# Shaping a nanobody against a Streptomyces CPCC domain

The surface covered by this nanobody was made mostly of loops: a stretch rich in glycine and alanine with accessible backbone, a cluster of tryptophans, and scattered charged side chains. It belonged to a cysteine-rich CPCC domain-containing protein from Streptomyces.

Target sequence: MSDSYPCPCCGHRVLSAMPSSYEICPVCFWEDDGAQFRWPTMSGGANKVSLIEAQRNYQDFGACDEHGRRYVRPPAEDEPLDPAWRPIDLTRDSFEDWAAEDRAPWPDDHSVLCWWLPTFWRRDHP

Starting nanobody: QVQLQESGGGLVQAGGSLRLSCAASEHTYSIEQMGWFRQAPGKEREFVAAINRDGSSTYYADSVKGRFTISRDNAKRTQYLQMSSLKPEDTAVYYCAARRFDYPDFEPFFYPYWGQGTQVTVSS

No binder here was made or assayed; all structures and outcomes were computed. Numbering runs sequentially along each chain, rather than by an antibody scheme.

The binder's third variable loop, CDR3, supplied most of the starting contacts, reaching target G44 to N47, W39, W98 and W106. CDR1 and the N-terminus added the rest. Each candidate was built from the best design so far, the incumbent, and compared with it. All mutations are in the binder, and target residues are identified as such.

## 1. E32D + R100Y

E32, in CDR1, had no steady contact. R100, in CDR3, hydrogen-bonded to the backbone of target G44 and A46 and lay against N47. The candidate was superior by the score and became the incumbent.

D32 formed a salt bridge with target K48. Y100 rested on target A46 and K48, its backbone now bonding to G45. Both mutations plausibly suited the lysine, one offering an opposite charge and the other replacing a like charge with a ring, although binder R53 now sat near it too.

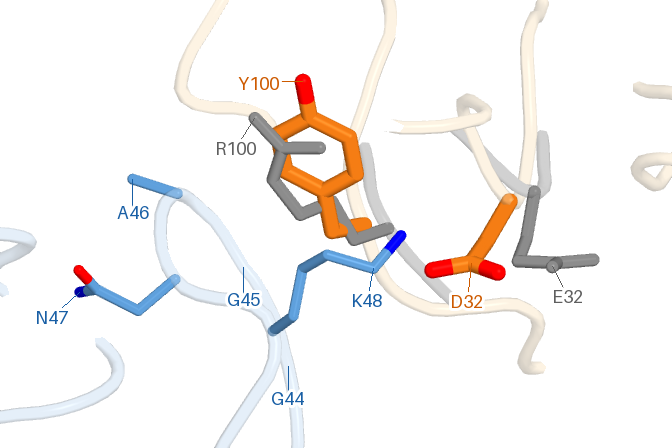
R100Y and E32D beside target G44 to K48, with old side chains gray, new ones orange and target residues blue. Dashes in these pictures mark polar contacts in a single prediction; a bond that most other predictions lack is treated as absent in the text.

## 2. Y100W + F109D

Y100 lay on target A46 and K48, and F109 covered target G34, A35, W39 and W106. The calculation strongly disfavored the pair.

No reliable binding arrangement emerged. Tryptophan may have been too bulky, or aspartate too costly to bury against aromatic rings.

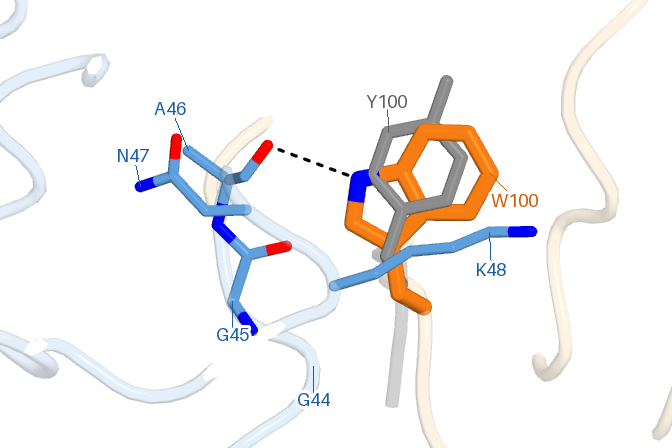
Y100W near target G44 to K48.

## 3. Y29V + F101Y + F109E + Y113F

Y29 touched target K48 and H67, F101 target M42, G44 and W98, and F109 the patch around target W39. Y113 hydrogen-bonded to target E31 and the A46 backbone. These mutations were predicted to be severely damaging.

The binder could not be placed with confidence. Losing the Y113 hydroxyl and putting a charge at 109 were both possible causes.

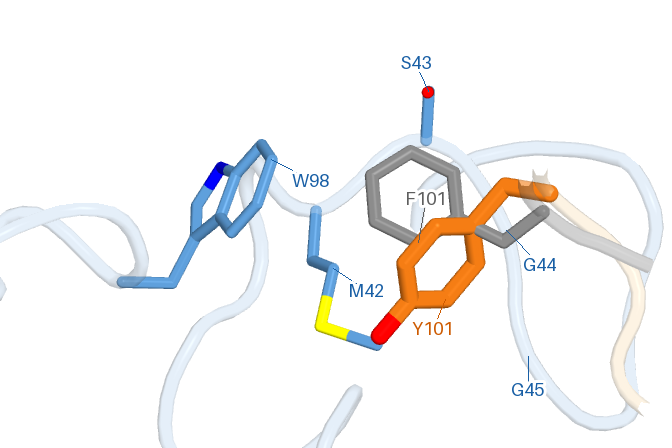
F101Y, overlaid on the incumbent's pose, near target M42, G44 and W98.

## 4. R99Q + F101Y + Y103F + F110I

R99 grazed target G45, F101 and Y103 both touched target W98, and F110 lay across target A35, W39, M42 and R103. By the score, the candidate was far inferior.

The binder docked differently: Y101 bonded to target D33, F103 met target W39 and R103, and I110 moved to target Y22 and W106. Q99 made no steady contact. Removing the ring at 110 may have loosened the original arrangement.

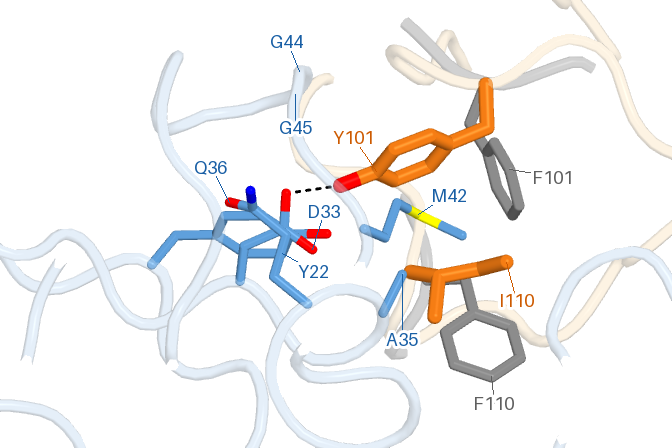
F101Y and F110I near target Y22, D33, A35 and M42, with the incumbent overlaid on the candidate's pose.

## 5. Y103I + F110I + P112I + Y113L

Y103 contacted target W98, F110 target W39 and M42, P112 target Y22, G45 and A46, and Y113 target E31. The calculation disfavored this set by a wide margin.

Its pose was uncertain. Aliphatic side chains remain hydrophobic, but presumably could not replace flat rings, proline's rigidity and a hydrogen-bond donor all at once.

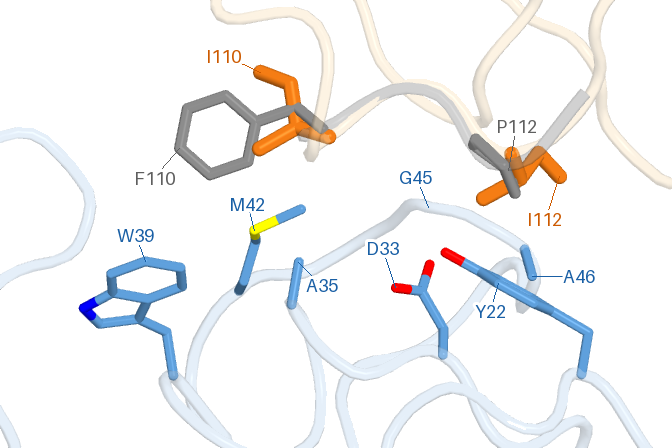
F110I and P112I, overlaid on the incumbent's pose, near target Y22, W39, M42 and A46.

## 6. D105Q + Y113M

D105 formed a salt bridge with target R103, while Y113 bonded to target E31 and A46. A heavily damaging effect was predicted.

Q105 only brushed target W98 and A99, and M113 had no steady contact. Binder E107 took over the salt bridge, so the lost hydrogen bonds at 113 seemed the likelier cause.

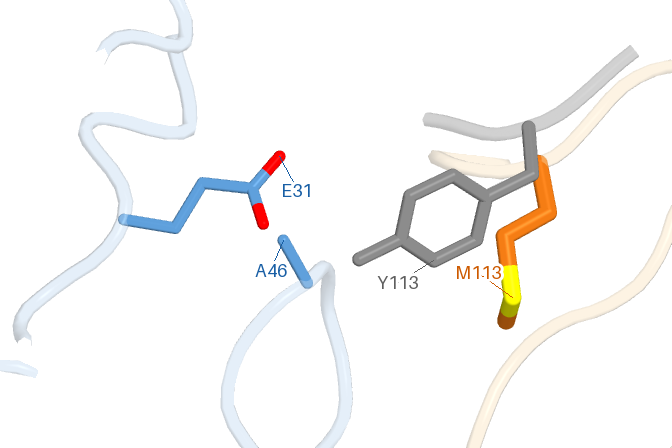
Y113M beside target E31 and A46.

## 7. R99S + D105E

R99 made slight contact with target G45, and D105 paired with target R103. The candidate proved far inferior by the score.

S99 and E105 preserved those interactions, although binder Q1 stopped packing against target E31. The contacts did not explain so large a drop.

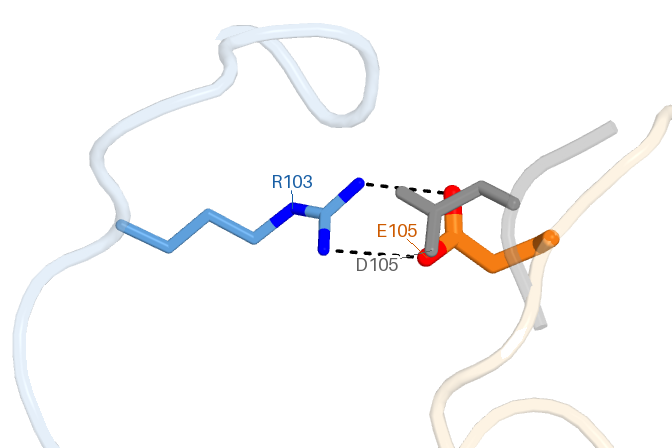
D105E beside target R103.

## 8. Y100I + F101Y + E107F + F110K

Y100 and F101 lined the target's glycine-rich loop, E107 skimmed target R103, and F110 covered target W39 and M42. The calculation weighed heavily against the combination.

No dependable pose was found. Among several possible causes, K110 would have put a positive charge on a hydrophobic patch beside target R103.

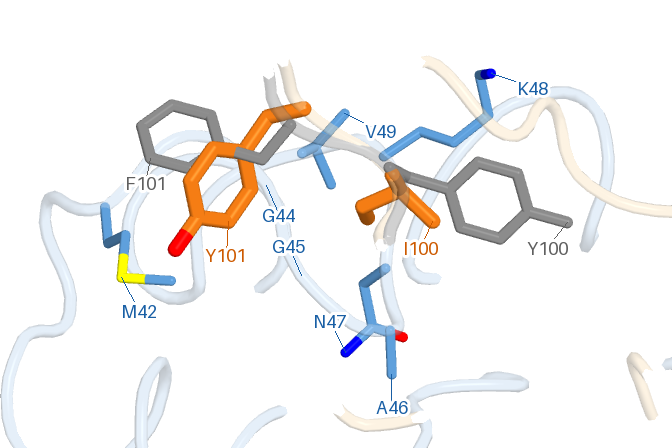
Y100I and F101Y, overlaid on the incumbent's pose, near target M42 and G44 to V49.

## 9. D105N + Y113G

D105 paired with target R103, and Y113 bridged target E31 and A46. The two mutations were predicted to be very damaging.

The complex was not modelled confidently. Asparagine removed a charge and glycine an entire side chain, probably weakening two separate attachments.

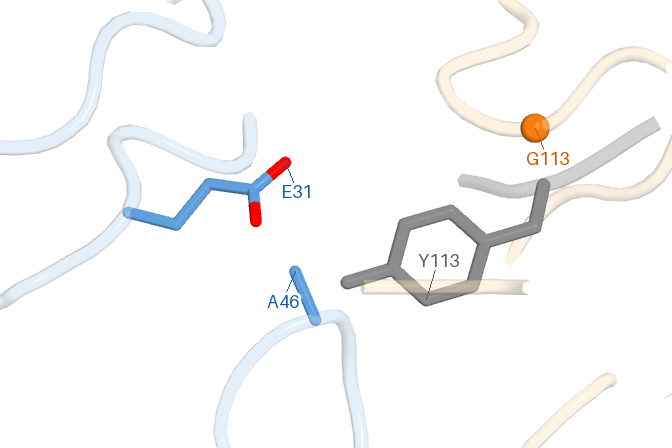
Y113G near target E31 and A46.

## 10. F110H + Y113L

F110 rested on target A35, W39, M42 and R103, and Y113 donated a hydrogen bond to target E31. This candidate was greatly disfavored by the calculation.

Its placement was unreliable. Histidine may have been too polar for the patch at 110, and leucine could not bond to the glutamate.

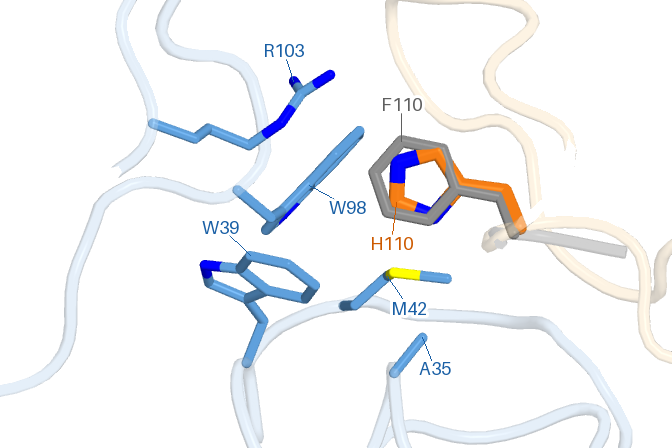
F110H, overlaid on the incumbent's pose, near target A35, W39, M42, W98 and R103.

## 11. D105I + P108T

D105 held the salt bridge to target R103, whereas P108 had no steady contact. The pair was predicted to be advantageous and was carried forward.

I105 lightly touched target W98, A99 and R103, and T108 remained without a steady partner. Binder E107 assumed the salt bridge, as in candidate 6, but here Y113 was intact. A hydrophobic neighbor for the tryptophan or a change in loop shape may have helped.

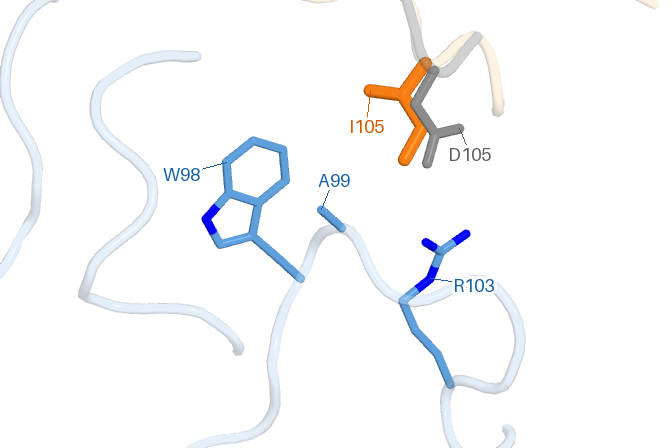
D105I near target W98, A99 and R103.

## 12. F101G + Y103I + F109Q + Y113H

F101 touched target M42, S43, G44 and W98, Y103 target W98, and F109 target W39 and W106. Y113 bonded to target E31 and A46. The calculation favored the candidate, making it the incumbent.

G101 scarcely met target G44, and I103 had no steady contact. Q109 stayed against target W39 and gained a hydrogen bond to W106, while H113 kept the bond to target E31. Binder R99 now bonded to the target G44 backbone, perhaps using room left by F101. No single mutation could be credited, but these four aromatic side chains were evidently replaceable.

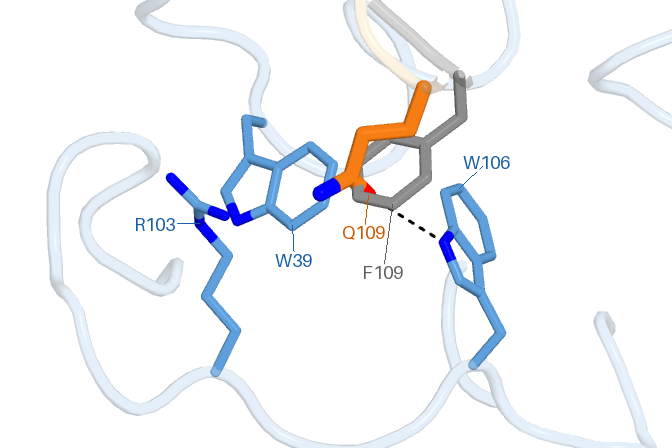
F109Q among target W39, R103 and W106.

## 13. D32E + R99A + Y100R + Q109F

D32 paired with target K48, R99 and Y100 bonded to the backbone of target G44 and G45, and Q109 bonded to target W106. The result was inferior by the score.

E32 kept the salt bridge, and R100 kept the backbone bond while adding one to target A46. A99 and F109 made only packing contacts, and binder I105 and F110 left target W98. The hydrogen bonds lost at 99 and 109 may have outweighed the gains.

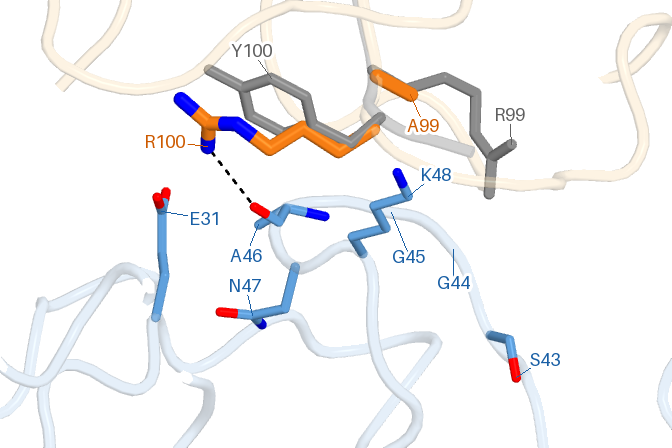
Y100R and R99A near target E31 and S43 to K48.

## 14. T28S + F110D

T28, in CDR1, touched target F29, H67 and Y71. F110 spanned target A35, W39, M42, W98 and R103. The calculation sharply disfavored these mutations.

S28 lost steady contact, and D110 formed a salt bridge with target R103 while binder E107 lost its own. The candidate had apparently surrendered two packing sites merely to exchange one ion pair for another.

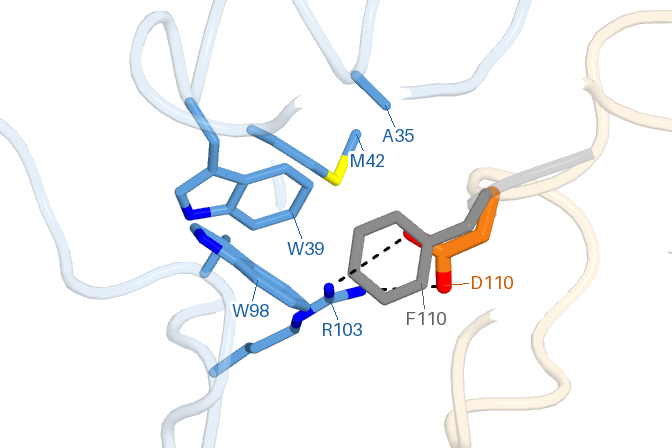
F110D among target A35, W39, M42, W98 and R103.

## 15. E107Y + P112M

E107 paired with target R103, and P112 nestled against target Y22, G45 and A46. The predicted effect was severely damaging.

No convincing pose remained. Tyrosine could not supply the negative charge, and flexible methionine may have fitted poorly in proline's place.

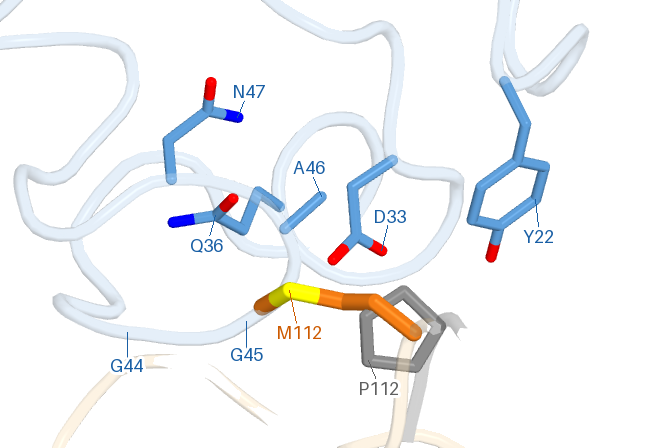
P112M, overlaid on the incumbent's pose, near target Y22, D33 and G44 to N47.

## 16. G101D + Q109E

G101 grazed target G44, while Q109 lay on target W39 and bonded to W106. By the score, the candidate was inferior.

D101 settled against target G44, which binder R99 no longer packed against. E109 left the tryptophans for a salt bridge with target R103. A neutral side chain seemed better suited to staying on those rings.

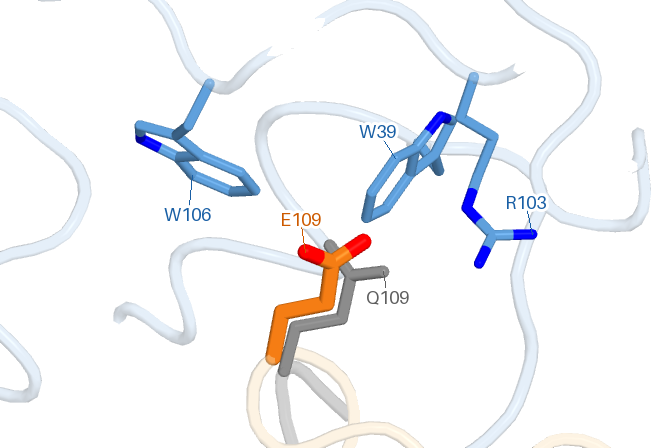
Q109E near target W39, R103 and W106.

## 17. Y100R + H113Y

Y100 lay along target G45, A46 and K48, and H113 bonded to target E31. These reversions were predicted to be tolerated, scoring about level with the incumbent, which was retained.

R100 bonded to the backbone of target G45 and A46, and Y113 to target E31. Binder Y29 shifted from target K48 toward F29, D65 and G68. Preserving the key hydrogen bonds probably mattered more than which residues supplied them.

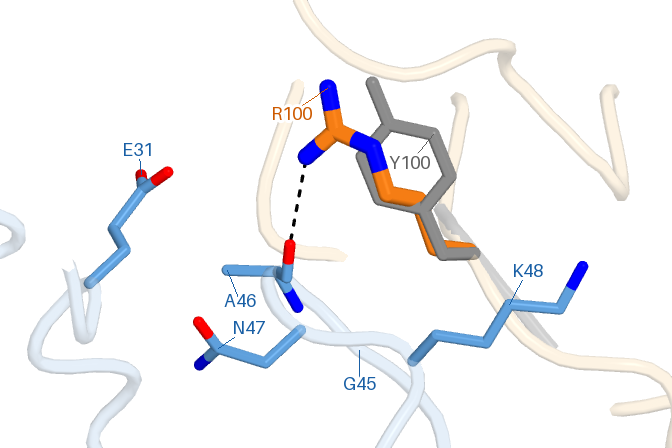
Y100R near target E31 and G45 to K48.

## 18. T28Y + D32N + R53H + I105T

T28 touched target F29, H67 and Y71, and I105 target W98. D32 paired with target K48, close to the like charge of binder R53 in CDR2. The candidate was far inferior by the score.

Its pose could not be established. Any relief from removing R53 may have been outweighed by crowding at 28, the lost salt bridge or the more polar residue at 105.

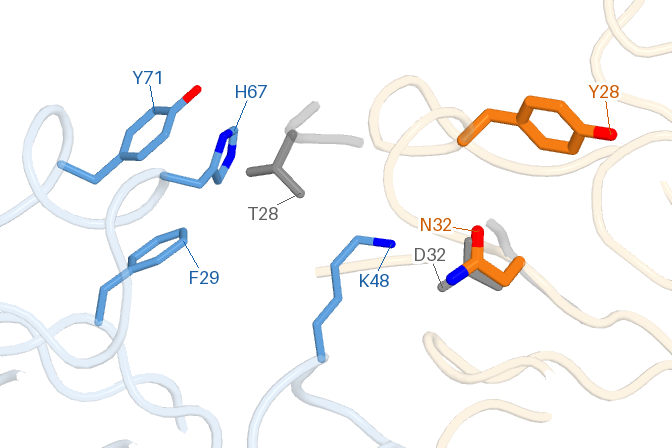
T28Y and D32N, overlaid on the incumbent's pose, near target F29, K48, H67 and Y71.

## What the target wants from a binder

The best design was candidate 12, carrying E32D + R100Y + F101G + Y103I + D105I + P108T + F109Q + Y113H. It was far superior to the start by the score, with a confidently predicted interface.

Final nanobody: QVQLQESGGGLVQAGGSLRLSCAASEHTYSIDQMGWFRQAPGKEREFVAAINRDGSSTYYADSVKGRFTISRDNAKRTQYLQMSSLKPEDTAVYYCAARYGDIPIFETQFYPHWGQGTQVTVSS

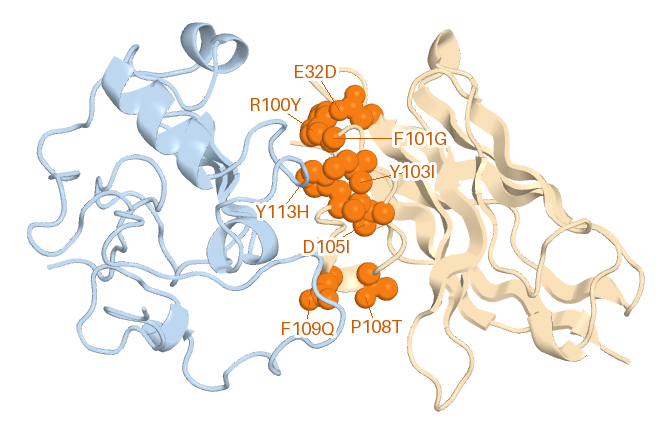
The final complex, with the target pale blue, the binder pale orange and side chains that differ from the start as orange spheres.

The predictions favored a hydrophobic core formed by binder F110 on target W39, M42 and W98, with I105 nearby and compact P112 against target Y22. Around it, they favored hydrogen bonds: histidine or tyrosine at 113 for target E31, glutamine at 109 for target W106, and R99 and the backbone of residue 100 for the glycine-rich loop. Acids at binder positions 32 and 107 matched target K48 and R103, and T28 fitted against target F29, H67 and Y71.

Because mutations always came in groups, these preferences remain inferences. The predictions argued against replacing F110 or P112, placing an acid at 109, or leaving 113 without a side-chain donor for target E31. Above all, they disfavored trading packing on the target's tryptophans for a salt bridge.